The target is ribonuclease VapC from Pseudomonadota.

Target sequence: MACLLDTDVLIHLRDGDTVIADKVAALDEAVLMSIVSRLELEGGVYREPAYAHVRRARLDAILAAVPTIAFDDEAAAAYGAIVASAGYSRRKLLDRMIAAQALVHRASLATTNGDDYGDVPGLRLLKW

Starting binder, a 64-residue minibinder: MKEIRKLMKKFAKKLEKVAGSKSSPNLFLKYFLKFILELSSKPIISSKEISEIYNIFYNKFIKK

Backbone model:
Amino acid sequence: MACLLDTDVLIHLRDGDTVIADKVAALDEAVLMSIVSRLELEGGVYREPAYAHVRRARLDAILAAVPTIAFDDEAAAAYGAIVASAGYSRRKLLDRMIAAQALVHRASLATTNGDDYGDVPGLRLLKW
Amino acid sequence: MKEIRKLMKKFAKKLEKVAGSKSSPNLFLKYFLKFILELSSKPIISSKEISEIYNIFYNKFIKK
Repeated sequence: MACLLDTDVLIHLRDGDTVIADKVAALDEAVLMSIVSRLELEGGVYREPAYAHVRRARLDAILAAVPTIAFDDEAAAAYGAIVASAGYSRRKLLDRMIAAQALVHRASLATTNGDDYGDVPGLRLLKW
Repeated sequence: MKEIRKLMKKFAKKLEKVAGSKSSPNLFLKYFLKFILELSSKPIISSKEISEIYNIFYNKFIKK
């Protein structure tokens, strides 16, 4: 079984949060990240130009160490099932794409914002 | 360059502790990120160099 690291967890790792780093190190499962989280992190590198060089290096370290899973046809179908169950929400698009990937891969989702995923049936959450 | 070599020695020493107790990719991830955090406060290194460093140390200490 694998553990998918949510975007907020990856941001904490990028920023050197030792509590989050220790929690990840204690996992017995292989850790993965979503292509959606990479998209958000890539944007974040250049959001504050003064920190771009530091954030670039740190994101590259995460990308080297944590496999990124693609968003494929199965994930798109799982996203549709979430919408069918919980109702459409543009605000939740990215979170639901990540949740869909966790469902398809039968992975737990590690997050510090677990309340954001309460409407996703069958999702196994590691609330940090 | 002298600073980077010093940090690489420090990182290699920490990796020996991981190999000596129990190999864990997730524990290696923690130490690798800590190393890059320390390195990023110094002269900027490229994405290619980061990937090369990861692969060299991962293959040497985790995958052997």

All structures and binding outcomes here are computed predictions, with no experimental measurements behind them.

Q: The starting binder is the reference until a variant improves on it. Is there any predicted binding penalty from I36R and I50M?

A: Yes, a penalty. I36 in the binder's second helix and I50 in its third both rest on target A61, and I50 also meets target A57 and D60. The variant has no reliable bound pose. Arginine may fit poorly against a small nonpolar residue, though methionine could share the blame.

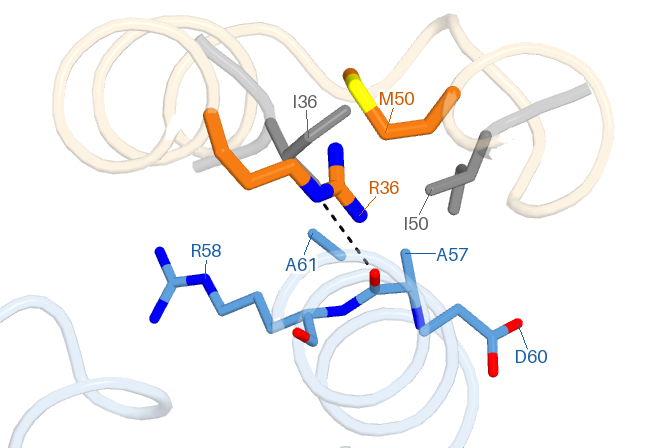
I36R and I50M near target A57, R58, D60 and A61, with old side chains gray, new ones orange and target residues blue. Here and below, any dashes link polar atoms that lie close in one sampled model; the text follows the consensus of the predictions, so the two can differ.

Q: I need a binder at least as good as the reference. Is the variant with S24Q and S51I expected to clear that bar?

A: Yes, it roughly matches the reference, which stays in place. Binder S24, in a loop, only grazes target A25, and S51, in the third helix, only grazes target A64. Neither replacement makes a lasting contact, so little seems to be gained or lost.

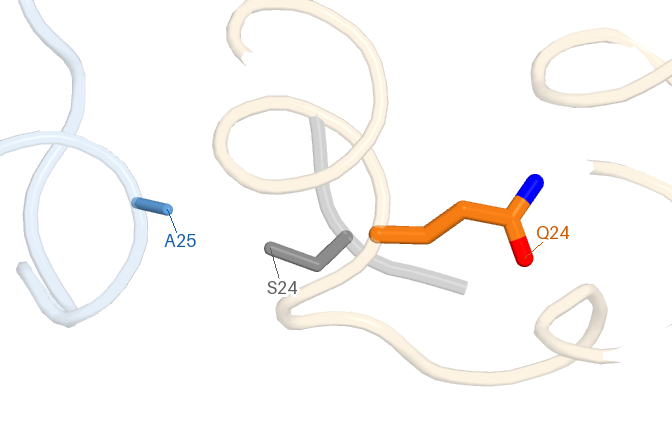
S24Q beside target A25.

Q: Could N26K and K30H give the binder a tighter predicted hold?

A: No, a looser hold. In the binder's second helix, N26 hydrogen-bonds to the backbone of target loop residues L27 and E29, while K30 forms a salt bridge with target D22. Both lie against target A25. Lysine lacks asparagine's compact amide, and histidine is shorter than lysine and mostly uncharged. Either change could explain why the pose becomes uncertain.

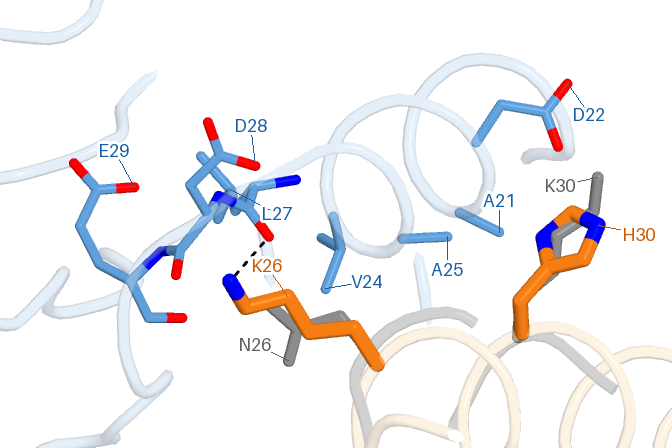
N26K and K30H near target D22, A25, L27 and E29.

Q: Is the binder predicted to be worse after S23P, L27E, L29N and F32H?

A: Yes, it binds worse in the model, with no dependable placement. Binder S23 has no stable contact and binder L27 just brushes target A25, but L29 sits against target V66 and F32 against target A61. Making those last two polar plausibly weakens the hydrophobic face of the second helix, although the proline or glutamate could also matter.

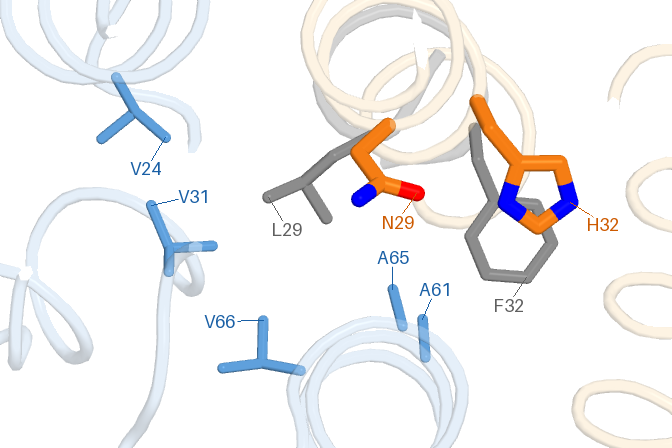
L29N and F32H near target A61, A65 and V66, with the variant laid onto the earlier design's pose.

Q: In which direction do N26L and F32Y push predicted binding?

A: Downward. Leucine is close to asparagine in size, but its side chain cannot make N26's hydrogen bonds to the target backbone. Tyrosine adds a hydroxyl to the ring that covers target A61. No clear pose emerges, and the lost amide is a likely but unproven cause.

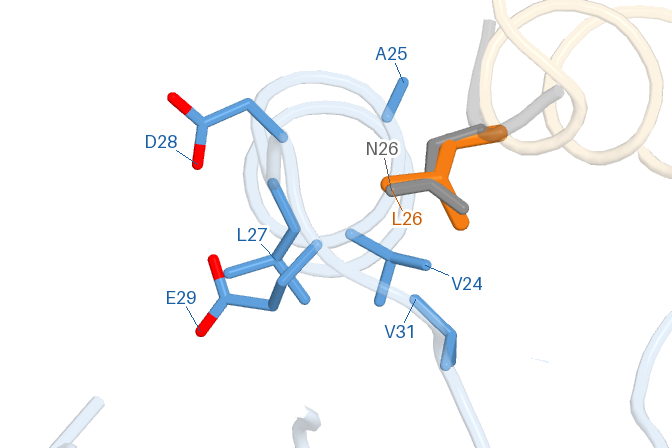
N26L near target A25, L27 and E29.

Q: Do N26H, I36F, S40Q and S47R carry a predicted binding penalty?

A: Yes, they do. Besides changing the N26 amide and enlarging I36 over target A61, the variant replaces binder S40 and S47, which hydrogen-bond to target R58 and D60, respectively. Arginine might seem a natural partner for D60, but the model cannot place this variant reliably. The larger side chains may crowd a close-fitting interface.

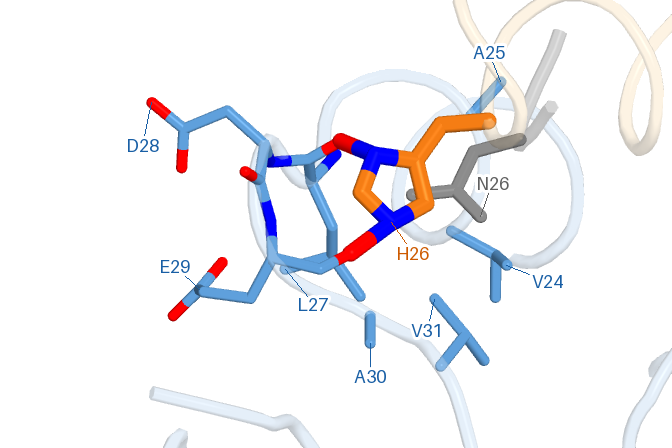
N26H near target A25, L27 and E29.

Q: Is a variant with L33Y, I36V, I50V and Y54F expected to be at least as good as the reference?

A: No, it falls short, and its pose is unresolved. Binder L33 nestles among target L13, A61 and I62, where a tyrosine may be too bulky. The valines shorten the side chains facing target A61, and Y54F removes a hydroxyl from the ring lying on target A64 and A65. Their separate effects are unknown.

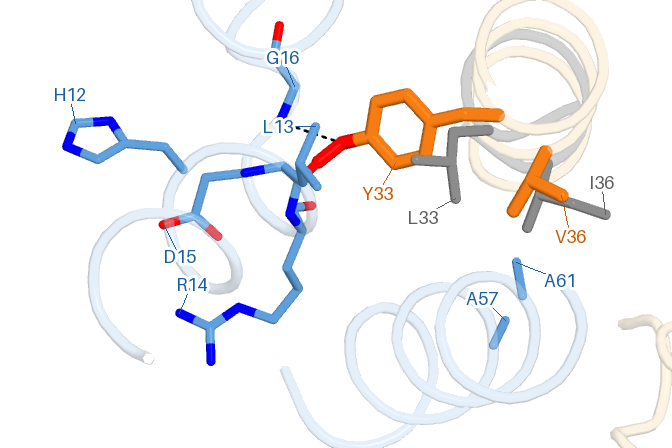
L33Y and I36V near target L13, G16, A57 and A61.

Q: Could F32M and I36V tighten the modelled hold on the target?

A: No, they loosen it. Binder F32 and I36 sit a helical turn apart and both cover target A61. The replacements are still hydrophobic, yet no convincing pose remains. Alanine protrudes very little, so the binder may need the bulk of the original pair to fill the space around it.

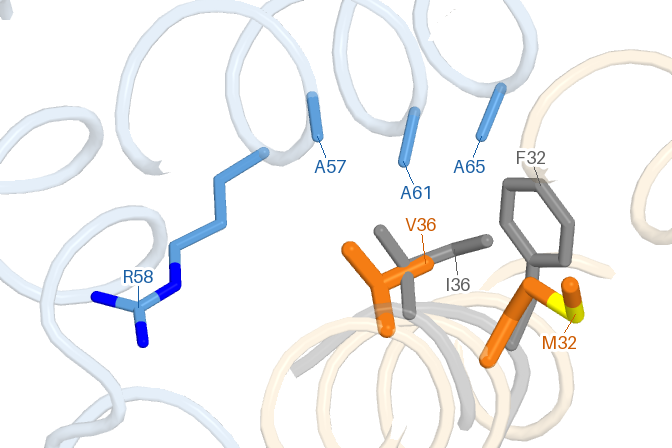
I36V and F32M near target A57, R58, A61 and A65.

Q: Is the binder expected to be worse than the reference after K30L and I36L?

A: Yes, it is predicted to bind worse and has no settled pose. Leucine at 30 cannot keep the salt bridge to target D22. Leucine at 36 preserves volume but changes the branching against target A61. The missing charge is the more obvious suspect, though shape may count too.

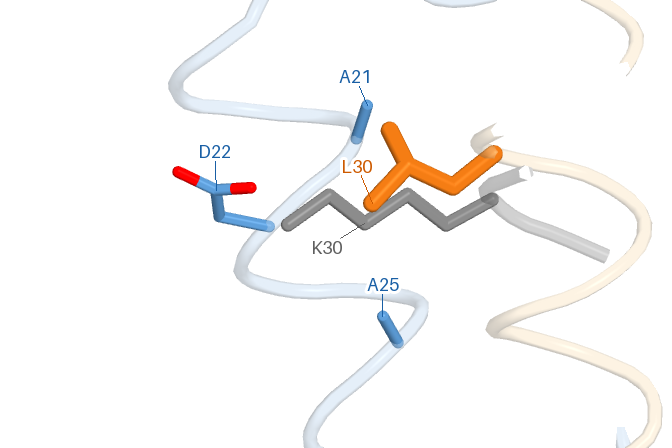
K30L near target A21, D22 and A25.

Q: Which way do S41N, I44D, I50V and S51K move predicted binding?

A: Upward, and this variant becomes the reference with all four edits. Binder V50 keeps the contacts I50 had with target A57, D60 and A61. In the binder's loop, D44 gives up the contact of I44 with target H53, while N41 and K51 have no consistent partner in this pose. These contacts do not explain the gain.

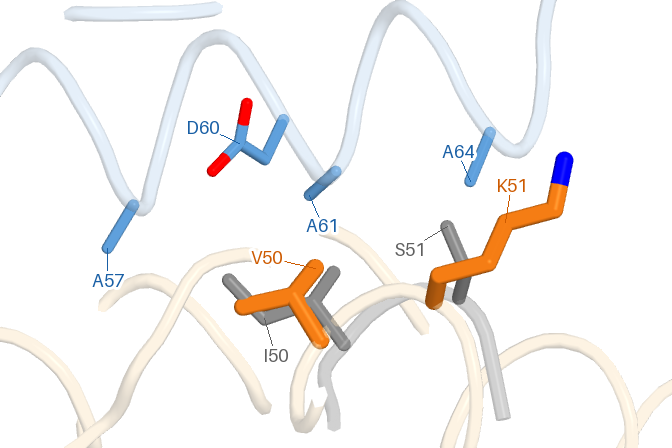
I50V and S51K near target A57, D60, A61 and A64.

Q: Is there a predicted cost to N26Y and I36E?

A: Yes, a large one, and the bound pose is no longer dependable. Tyrosine puts a big ring where N26 bonds to the backbone of target L27 and E29. Glutamate puts a charge where I36 covers target A61, and burying an unpaired charge is usually expensive. Both could contribute.

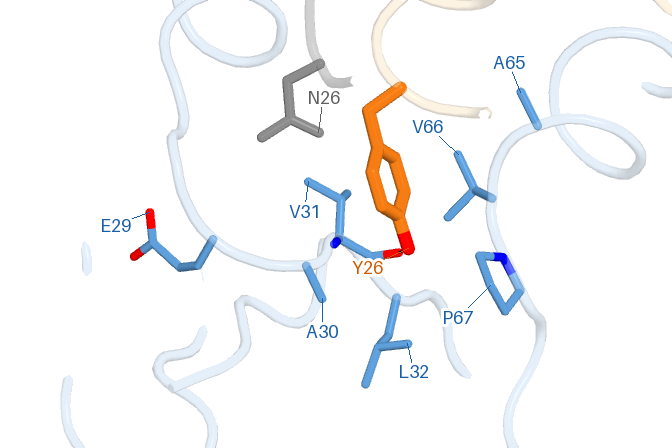
N26Y near target E29, V31, A65 and V66.

Q: Does a variant with L37V and Y54E meet the reference's standard for predicted binding?

A: Yes, it far surpasses it and becomes the reference. Binder V37 retains the contacts of L37 with target G16 and R58. Whereas Y54 lay on target A64 and A65, E54 meets target A57 and hydrogen-bonds to the backbone of target A61, despite the like charge of target D60 nearby.

The surrounding contacts shift too. Binder L29 gains target A65, I36 gains R58 and S47 gains H53. Binder L33 leaves target A61, V50 leaves D60, and S47 loses its hydrogen bond to D60. The smaller side chains may let the helices seat better, but neither edit can be credited alone.

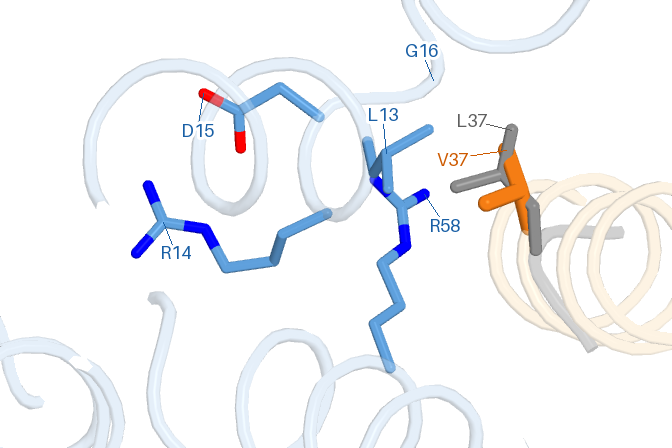
L37V near target L13, G16 and R58.

Q: Might L27I, L29Y, F32Y and L33K give a tighter predicted hold?

A: No, a much looser one, with no trustworthy pose. Binder L27 is peripheral, but L29 contacts target A65 and V66, F32 contacts A61, and L33 contacts L13 and I62. Adding hydroxyls and a charge along this nonpolar strip probably spoils the match, with lysine against L13 and I62 looking especially awkward.

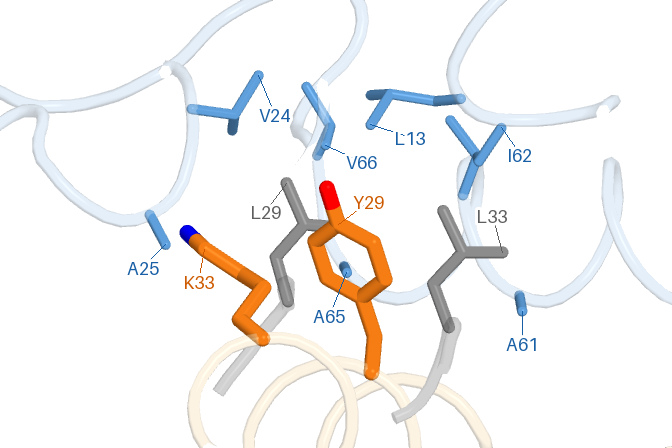
L29Y and L33K near target L13, I62, A65 and V66.

Q: Do K51Y and E54D make this a worse binder in the prediction?

A: Yes, far worse. In the current reference, binder K51 lies against target A57 and forms a salt bridge with target D60, which tyrosine cannot do. Aspartate keeps the charge of E54 but may be too short to reach the backbone of target A61. It could also leave repulsion from D60 uncompensated, although the pose is too uncertain to tell.

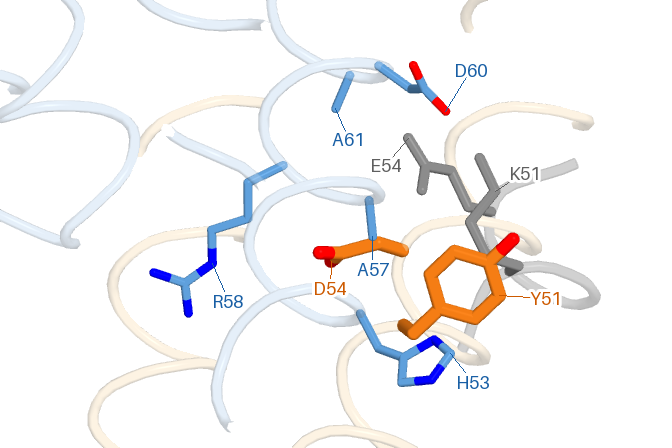
E54D and K51Y near target H53, A57, D60 and A61.

Q: In which direction do L29V, K30R, F32M and L33S push modelled binding?

A: Sharply downward, leaving no reliable pose. Arginine keeps the positive charge facing target D22. The other edits remove bulk from the binder's contacts with target A65 and V66 (position 29), A61 (position 32), and L13 and I62 (position 33). An underfilled hydrophobic interface is a reasonable inference.

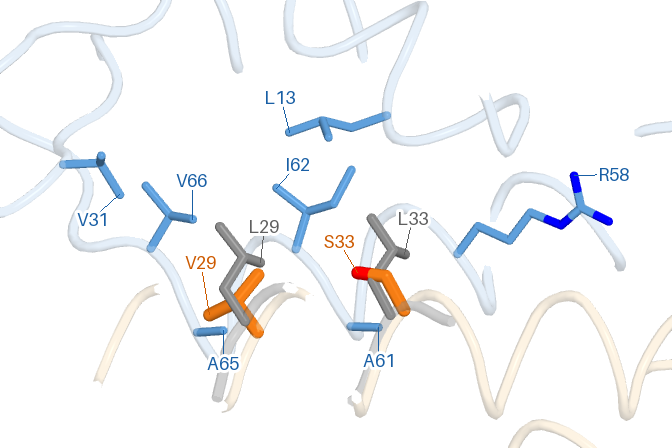
L29V and L33S near target L13, I62, A65 and V66, with the variant laid onto the earlier design's pose.

Q: Is any binding penalty predicted from E54Y and N55K?

A: Yes, a heavy one. The restored Y54 returns to target A64 and A65 and hydrogen-bonds to the A64 backbone, replacing the contacts of E54 with target A57 and A61. Binder L33 regains target A61 and V50 picks up A57, but L29 loses A65, and I36 and K51 both lose A57. Neither N55 nor K55 engages the target steadily. This points to glutamate supporting the better arrangement, though an indirect effect of K55 is possible.

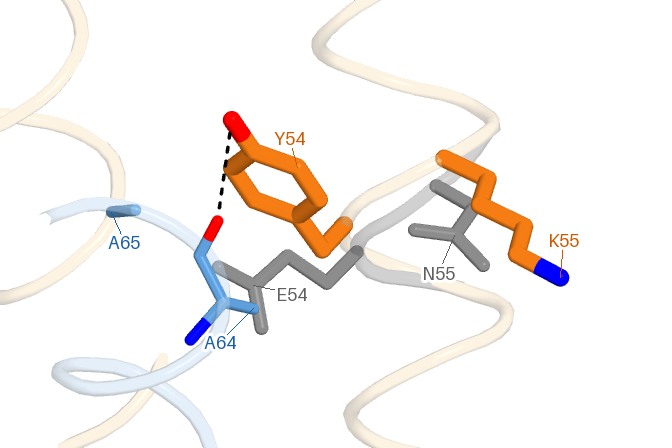
E54Y and N55K near target A64 and A65, with the old binder laid onto the new pose.

Q: Is a variant with V37I and F57Q predicted to hold its own against the reference?

A: No, it falls far short and cannot be placed with confidence. Isoleucine adds a methylene where binder V37 fits against target G16 and R58. Binder F57 has no regular target contact, but may help hold the binder's helices together. Crowding and a less stable fold are both possible explanations.

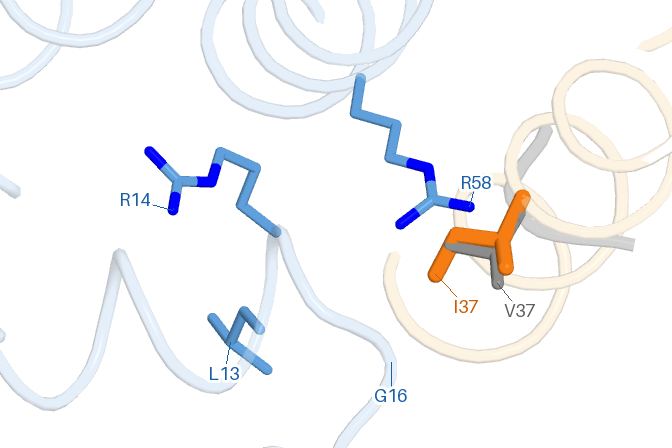
V37I near target L13, R14, G16 and R58.

Q: Could L33I and K51F strengthen the predicted hold?

A: Yes, the hold is tighter, and this variant becomes the reference. Binder I33 keeps target L13 and I62 and also reaches A65. F51 gives up the salt bridge to target D60 but lies against target H53, R56 and A57. Broader packing from one or both edits seems to outweigh the lost charge pair. This also suggests that losing that bridge was not the whole reason for the drop with K51Y and E54D.

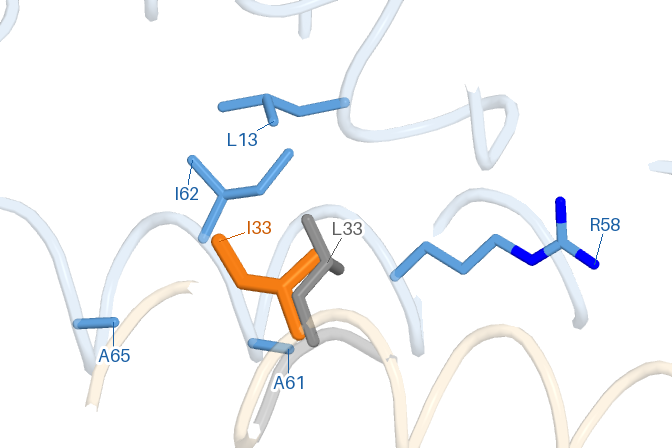
L33I near target L13, I62 and A65.

Q: Is the binder predicted to be worse after N26Y and N41K?

A: Yes, much worse, with no well-defined pose. Tyrosine again displaces the amide that bonds to the backbone of target L27 and E29. Binder N41 now hydrogen-bonds to target R58, so lysine there would trade that bond for a nearby like charge. Either loss could matter.

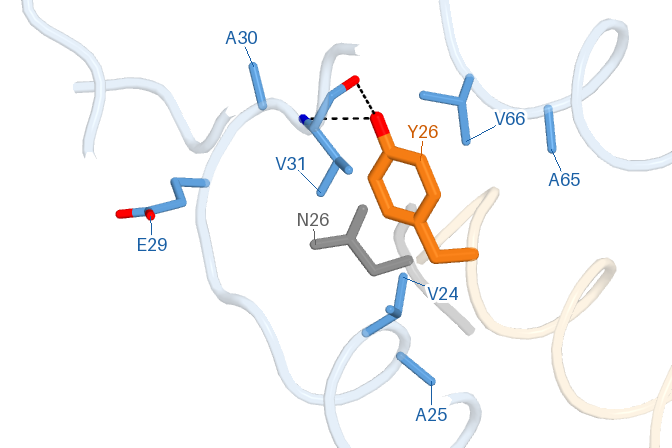
N26Y near target A25, E29, V31 and V66.

The best design overall carries L33I, L37V, S41N, I44D, I50V, K51F (originally S51) and Y54E. It has a confidently modelled interface and is predicted to bind far better than the starting binder.

Final sequence: MKEIRKLMKKFAKKLEKVAGSKSSPNLFLKYFIKFIVELSNKPDISSKEVFEIENIFYNKFIKK

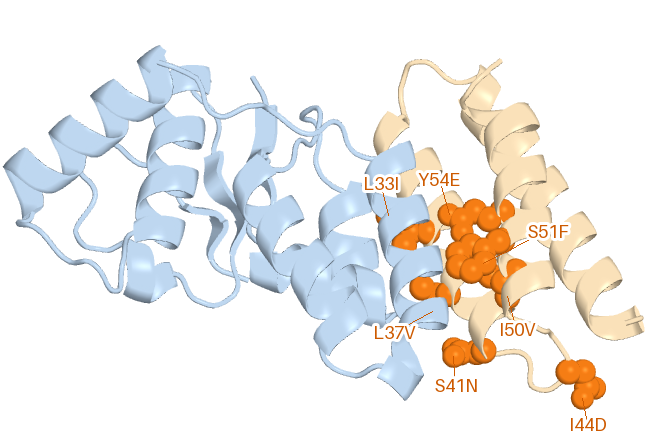
The whole final complex, with the target pale blue, the binder pale orange and side chains that differ from the start as orange spheres.

Q: What do the predictions suggest this target wants from a binder?

A: They favor closely fitted hydrophobic side chains along the second helix: L29 against target V24 and V66, F32 against A61, I33 against L13, I62 and A65, I36 against A57, R58 and A61, and V37 against G16 and R58. Polar contacts flank this strip. At one end, binder N26 bonds to the backbone of target L27 and E29, and K30 pairs with target D22. At the other, binder S40 and N41 bond to target R58.

On the third helix, the predictions favor phenylalanine at 51 against target H53, R56 and A57, and glutamate at 54 reaching the backbone of target A61. Binder S47 adds contact with target H53, and binder Y58 and I62 rest on target A64.

They disfavor replacing N26 or K30, putting polar or charged groups into the hydrophobic strip, shrinking F32 or I36, enlarging V37, and swapping E54 for aspartate or tyrosine. Because every variant combines edits, these preferences are inferred from combinations and remain uncertain for any single position.